Biochemist: The target is bacterial large ribosomal subunit protein uL18: MKRKQMSHLRRKKRVRRKISGTSQRPRLSVNRSLKHIYAQIIDDENGKTLAHASSLSPELKGNTSEGGKVQVAQSVGQLIAQKAKEHQIEGVIFDRGGYLYHGRVKALAEAAREGGLKF

The starting nanobody is: EVQLVESGGRLVRTGGSLRLSCAASGRTDSNLLVGWFRQAPGKEREVVAAIDLLDGTTWHADFVKGRFTISRDNAKNTVYLQMNSLKPEDTAVYYCAAVSNSRDFEMDEYWGQGTQVTVSS

Predicted starting complex, target first:
Amino acid sequence: MKRKQMSHLRRKKRVRRKISGTSQRPRLSVNRSLKHIYAQIIDDENGKTLAHASSLSPELKGNTSEGGKVQVAQSVGQLIAQKAKEHQIEGVIFDRGGYLYHGRVKALAEAAREGGLKF
Amino acid sequence: EVQLVESGGRLVRTGGSLRLSCAASGRTDSNLLVGWFRQAPGKEREVVAAIDLLDGTTWHADFVKGRFTISRDNAKNTVYLQMNSLKPEDTAVYYCAAVSNSRDFEMDEYWGQGTQVTVSS
């Protein structure tokens, strides 16, 4: 297991899991690797993912811009917001996953808000 | 954690057919997306097809549309790639990958070791 991967896991464990969503206001969770960024909407009451999007999502492969990782994160934010609408999810609790609100995480969150998610 | 094992790759003639299997084990109920990827020598890995395990939606790359079909058998925790009308340019190592959750709802990707497909002229 790579050292960077273990350090990331330890940091996330130290950030206490106080953020919890419900079925009525689920949690928008973000995490990232070197190559990819992931978003999912989680019903913590039932322990289920209600919707997900990532830079690996096939819906994004046909519309991939030549922009960098920030533009890809914006596309993931737009996609998760679209999927939230399809599941009649309007409000969420944002969970930035131990990352700073900057760069790709910020781009994803702002695009999700522009797409209609409230948080 | 999830483990993926590809199988079914072999040598086939142009115009032939082949079905690849991606068997998943471990915490398979945490899988959200499964995709088939391929990598030819000297080229970057590219996505071939994908299936969203929450809603069953499938996607196929334009270069395989009409020839390849992704499908799943949830009872066997297996995703398939049916490959028809094979061409020499389909020669590659084919990998399956899953986007999956940890116990803490951390999404990450898991990869199989690959299966070689060779299409002869």

All structures and binding outcomes here are computed predictions, with no measured affinities behind them.

Numbering each chain sequentially, the first candidate changes the binder's D to Y at position 55, in CDR2. How does it fare?

Structural biologist: It is expected to be a much weaker binder than the starting design, which remains our baseline. D55 has no steady contact with the target, and the tyrosine version cannot be placed reliably, so the contacts don't explain the drop.

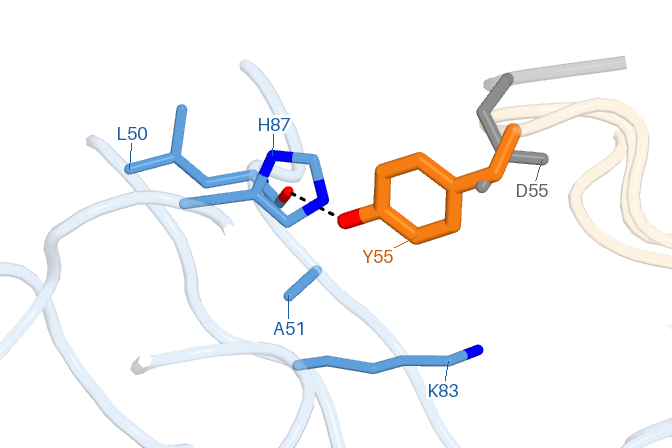
D to Y at position 55, with the old side chain gray, the new one orange, and target L50, A51, K83 and H87 blue. Each close-up shows one of several predicted models, with close polar atoms joined by dashes; the text goes by what most predictions agree on, which may be fewer bonds.

Biochemist: What about L to Y at position 54, next door?

Structural biologist: A much weaker binder is expected. The leucine rests against target T49 and H52, whereas the mutant has no dependable pose. Perhaps a rigid aromatic ring is too large for that spot.

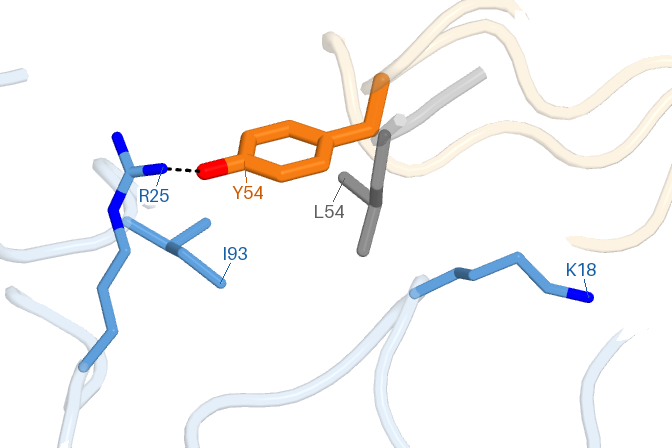
L to Y at position 54, with the old binder overlaid on the new pose beside target K18, R25 and I93.

Biochemist: And E to G at position 109, in CDR3?

Structural biologist: That candidate is predicted to bind far more weakly. The glutamate hydrogen-bonds to target Y38 and touches L56. With glycine, the binding position becomes uncertain, plausibly because the side chain is gone and the loop is more flexible.

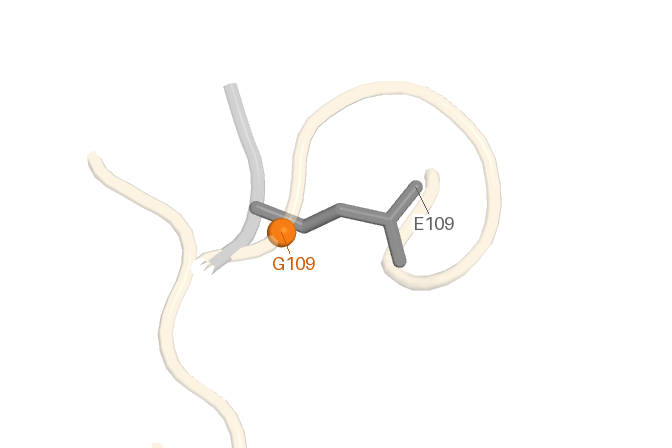
Close-up of E to G at position 109.

Biochemist: How does M to F at position 107 compare?

Structural biologist: It is expected to be a weaker binder, though the loss is less severe. This CDR3 methionine lies against target Y38 and Q40 and makes a backbone hydrogen bond with target N31. Phenylalanine is also hydrophobic but may adapt less well to that surface; its own contacts are uncertain.

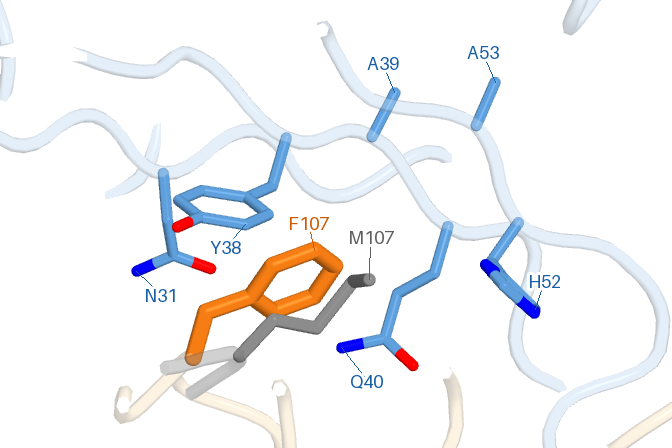
M to F at position 107, near target N31, Y38, Q40 and H52.

Biochemist: What happens with F to G at position 105, in the same loop?

Structural biologist: Predicted binding is much weaker. F105 sits against target Q40, I42 and G47, with a backbone hydrogen bond to Q40. The glycine version yields no trustworthy complex, which suggests that the ring helps anchor CDR3 on the target's strands.

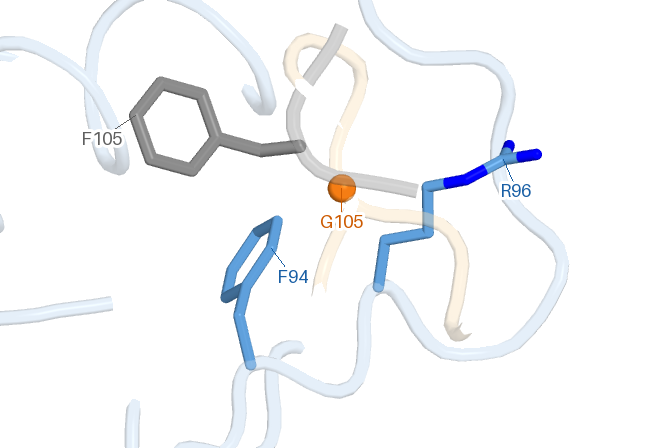
F to G at position 105, with the old binder overlaid on the new pose beside target F94 and R96.

Biochemist: Back in CDR2, what about D to A at position 52?

Structural biologist: Expect a far weaker binder. The aspartate hydrogen-bonds to target H52 and forms a salt bridge with K83, although it also lies near the target's negatively charged E59. The mutant's placement is unclear, but losing those polar bonds probably outweighs any relief from repulsion.

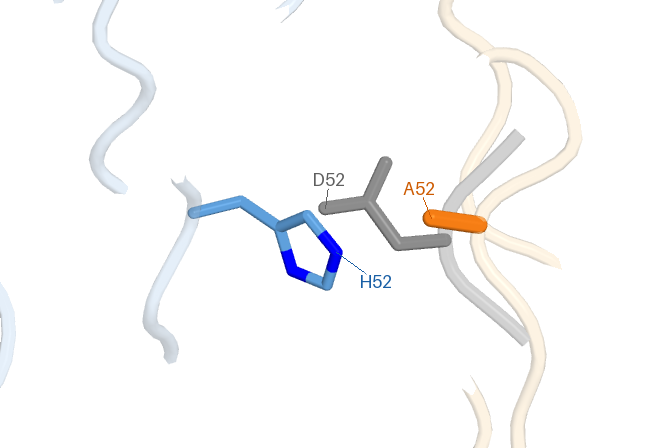
D to A at position 52, with the old binder overlaid on the new pose beside target H52.

Biochemist: And M to L at position 107?

Structural biologist: This is expected to be a much weaker binder. Methionine's fit against target Y38 and Q40 gives way to an unresolved interface. Leucine is similar in size and hydrophobicity, so its branched shape may be the difficulty.

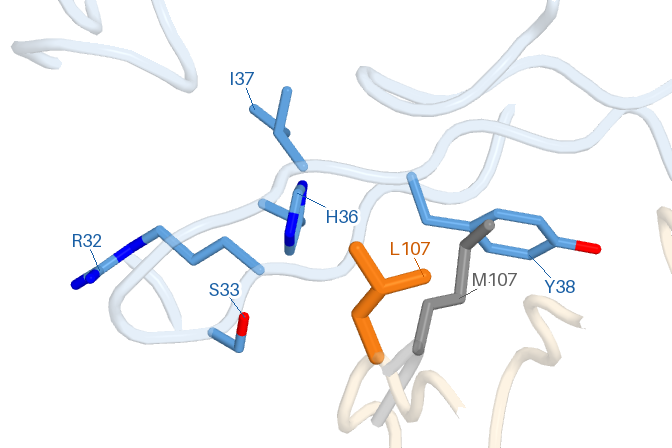
M to L at position 107, with the old binder overlaid on the new pose beside target S33, H36 and Y38.

Biochemist: What does F to L at position 105 do?

Structural biologist: It makes for a far weaker binder in the predictions, with no settled pose. Leucine keeps the hydrophobic character, but perhaps cannot cover target Q40, I42 and G47 as a broad, flat ring does.

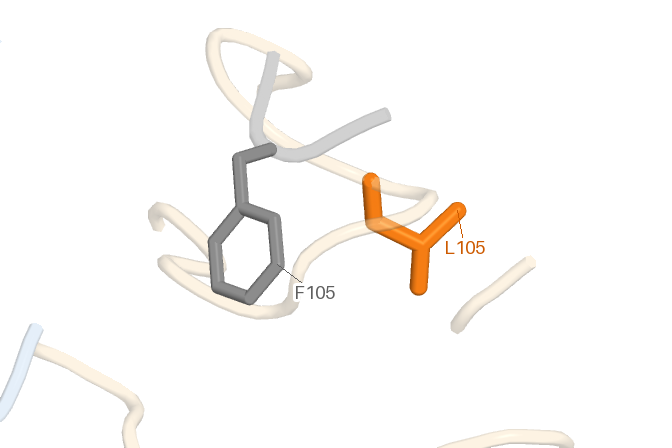
Close-up of F to L at position 105.

Biochemist: How about D to T at position 52?

Structural biologist: Again, a much weaker binder is expected, and its contacts cannot be assigned. Threonine can form hydrogen bonds, but it has no charge to offer target K83 and may not reach H52 as aspartate does.

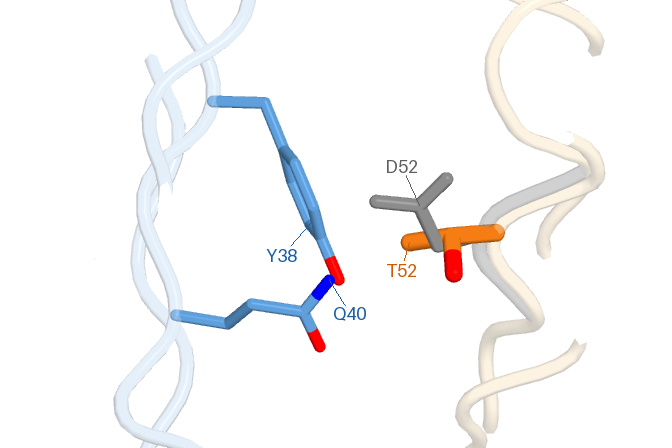
D to T at position 52, with the old binder overlaid on the new pose beside target Y38 and Q40.

Biochemist: And E to K at position 106, in CDR3?

Structural biologist: This candidate is expected to be a stronger binder and becomes the baseline. Glutamate lies against target K12 and forms a salt bridge with it, while lysine only grazes target N31, Q40 and G97. Those contacts don't explain the gain, but they show that a modelled salt bridge can be dispensable.

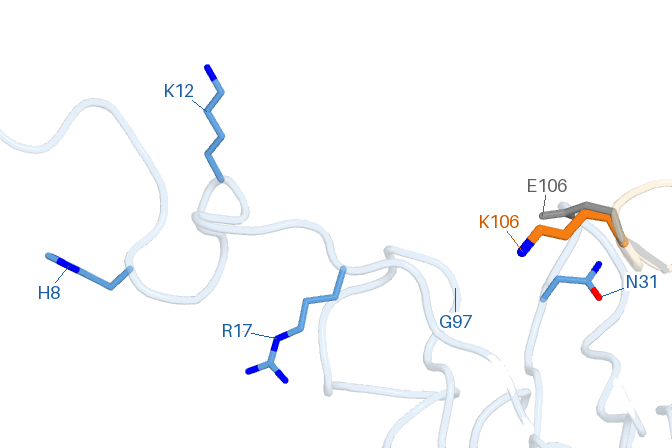
E to K at position 106, near target H8, K12, R17, N31 and G97.

Biochemist: With K106 carried forward, what about F to I at position 105?

Structural biologist: It is predicted to be a much weaker binder. The ring's contacts with target Q40, I42 and G47 have no reliable replacement. Like leucine, isoleucine suggests that hydrophobicity alone is insufficient here.

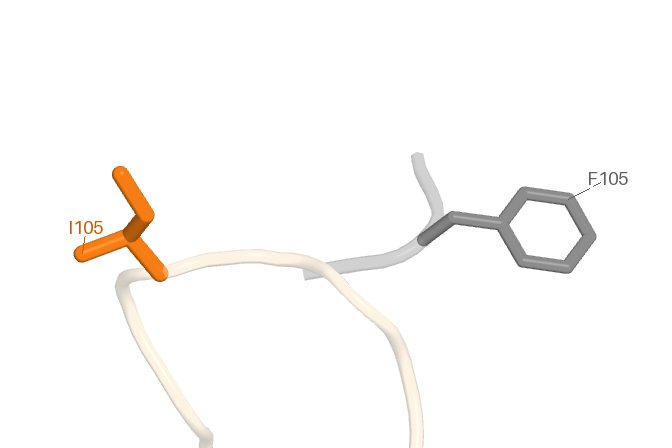
Close-up of F to I at position 105.

Biochemist: What follows from D to I at position 108, also in CDR3?

Structural biologist: A far weaker binder is expected. D108 merely brushes target Y38, and the mutant has no well-defined placement, so direct contacts explain little. The aspartate might instead support the loop's shape.

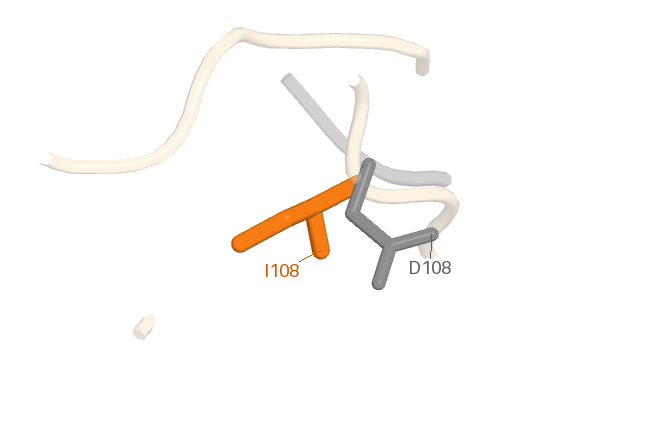
Close-up of D to I at position 108.

Biochemist: And F to N at position 105?

Structural biologist: That mutation is expected to give a much weaker binder, and no convincing complex emerges. A small polar amide seems a poor substitute for a ring lying over target I42 and its neighbours.

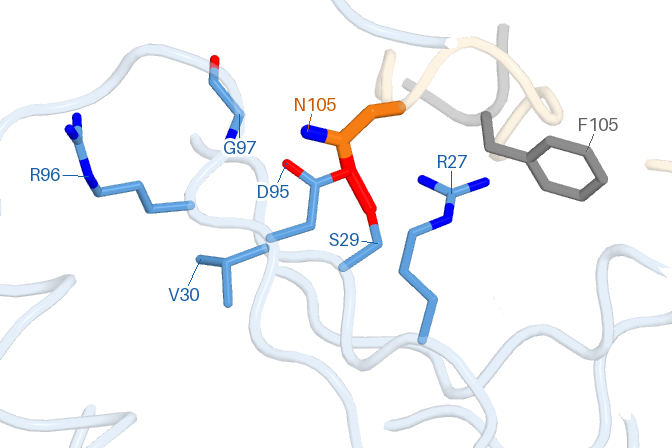
F to N at position 105, with the old binder overlaid on the new pose beside target R27, S29 and R96.

Biochemist: How does M to W at position 107 fare?

Structural biologist: Its predicted binding is far weaker. In this baseline, methionine touches target H52 as well as Y38 and Q40, and keeps the backbone bond with target N31. Tryptophan's placement is uncertain, but its bulk could crowd that site.

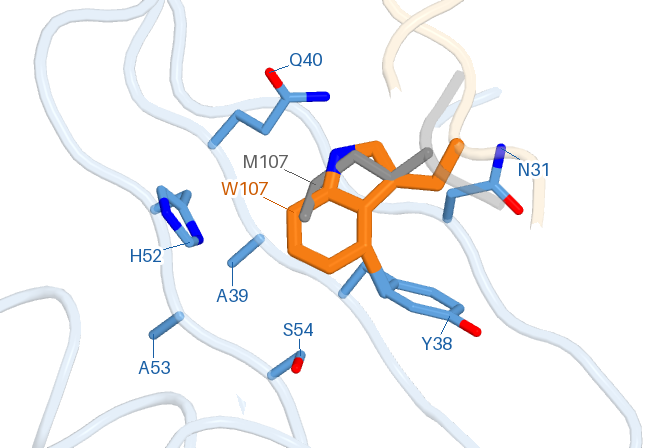
M to W at position 107, near target N31, Y38, Q40 and H52.

Biochemist: In CDR1, what about L to Y at position 32?

Structural biologist: The expectation is a much weaker binder. L32 nestles against target T49 and H52, with a backbone hydrogen bond to the histidine. The mutant's contacts are unresolved; as at binder position 54, tyrosine may be too bulky.

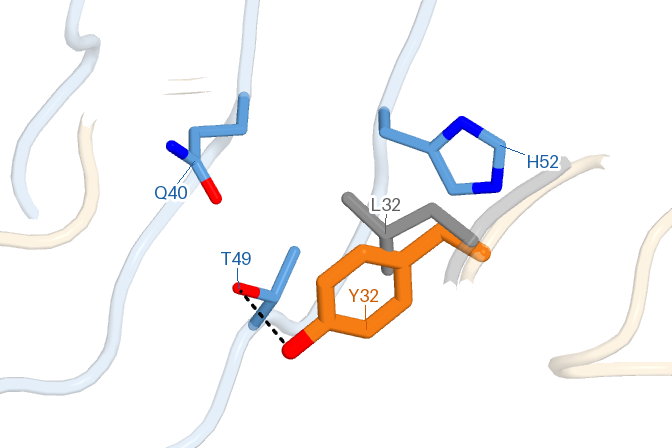
L to Y at position 32, near target Q40, T49 and H52.

Biochemist: And M to K at position 107?

Structural biologist: This too is expected to be a far weaker binder, without a dependable pose. Lysine is long and flexible like methionine, but burying its charge against target Y38, Q40 and H52 would probably be costly.

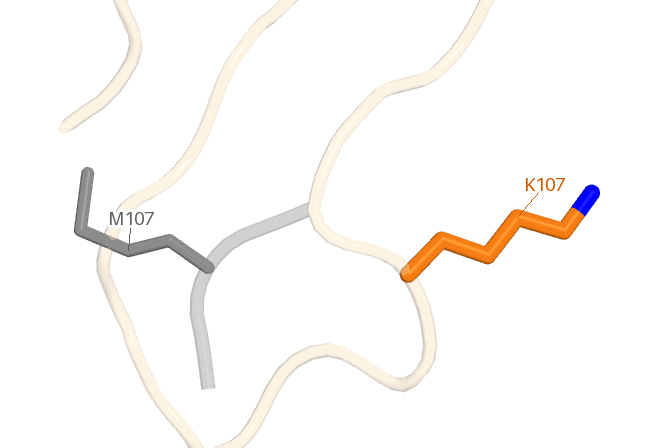
Close-up of M to K at position 107.

Biochemist: What about N to I at position 31, in the binder's CDR1?

Structural biologist: A stronger binder is expected, so I31 joins K106 in the baseline. Neither asparagine nor isoleucine touches the target consistently, leaving the gain unexplained by contacts. An effect on CDR1's conformation is one possibility.

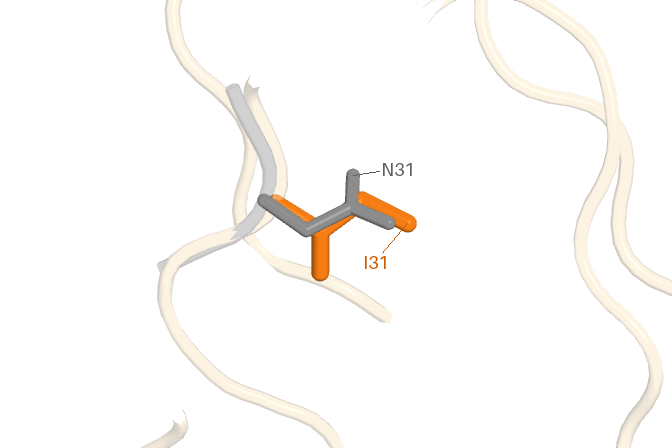
Close-up of N to I at binder position 31.

Biochemist: On that baseline, what does D to Y at position 55 do?

Structural biologist: It is now expected to give a stronger binder, and the mutation is kept. Where aspartate has no lasting contact, tyrosine lies against target L50 and H87 and hydrogen-bonds to the L50 backbone. That apparently outweighs losing the backbone bond between binder L32 and target H52. The same mutation fares much worse in the starting design, so its benefit seems to depend on I31, K106 or both.

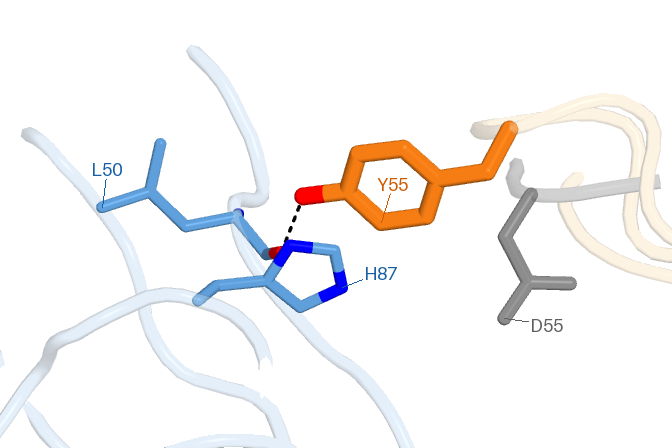
D to Y at position 55, near target L50 and H87.

Biochemist: And E to Y at position 109?

Structural biologist: That is expected to be a much weaker binder, so the baseline stands. Here E109 touches target H36 and L56, hydrogen-bonds to H36 and has a backbone bond with Y38. The tyrosine version cannot be positioned with confidence; like glycine, it may fail to sustain the polar contacts.

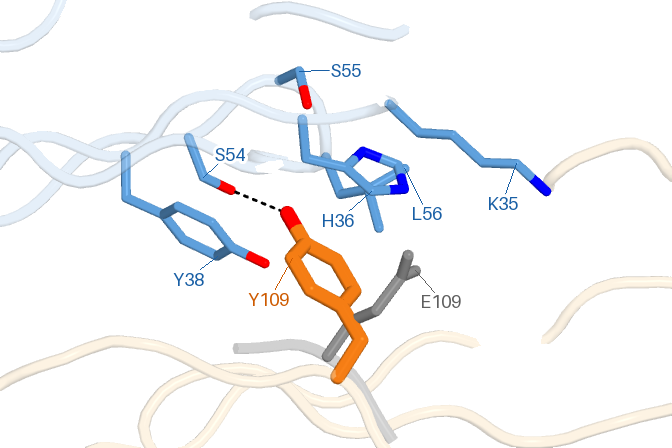
E to Y at position 109, near target K35, H36, Y38 and L56.

Biochemist: Which candidate ranks best overall?

Structural biologist: The one combining N to I at position 31, D to Y at position 55 and E to K at position 106. It is expected to be a much stronger binder than the start, and its interface is modelled with confidence.

Its sequence is: EVQLVESGGRLVRTGGSLRLSCAASGRTDSILLVGWFRQAPGKEREVVAAIDLLYGTTWHADFVKGRFTISRDNAKNTVYLQMNSLKPEDTAVYYCAAVSNSRDFKMDEYWGQGTQVTVSS

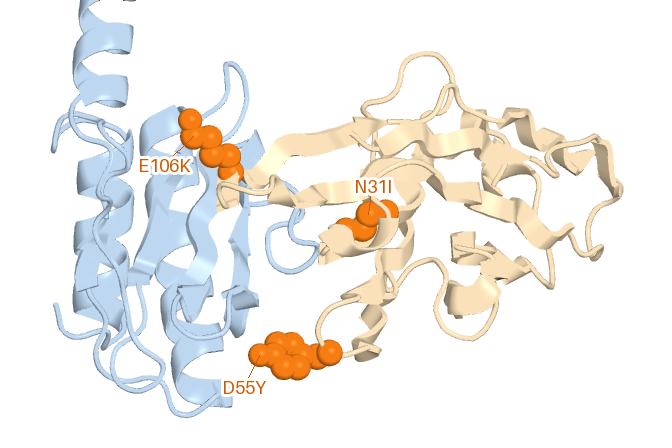
The whole final complex, with the target pale blue, the binder pale orange and the side chains that differ from the start as orange spheres.

Biochemist: So what does this target want from a binder?

Structural biologist: The predictions favor a closely fitted CDR3 over the target's strands. That means a flat aromatic ring at binder position 105, against target Q40, I42 and G47, and a flexible, uncharged methionine at 107, against target Y38, Q40 and H52. Glutamate is preferred at 109, beside target H36, Y38 and L56. Lysine is favored over glutamate at 106, where it ends up against target N31.

In CDR1 and CDR2, they favor leucine over tyrosine at 32 and 54, and isoleucine over asparagine at 31. With I31 and K106 present, tyrosine at 55 extends the interface to target L50 and H87. Aspartate is preferred at 52, where its hydrogen bond to target H52 persists in the final complex, although the salt bridge does not.

Binder N101 also hydrogen-bonds to target Q40 and T49, and binder V99 meets target Y38 and L56. The binder's L33, V47, A50 and W59 cover the target loop around P58 and K61. No candidate varies these positions, so their preferences remain open.

The predictions argue against replacing the ring at 105 with small or aliphatic residues, putting branched, aromatic or charged side chains at 107, or giving up the acidic residues at 52, 108 and 109. They favor matching shape as well as hydrophobicity, and judging each mutation in the sequence that will carry it.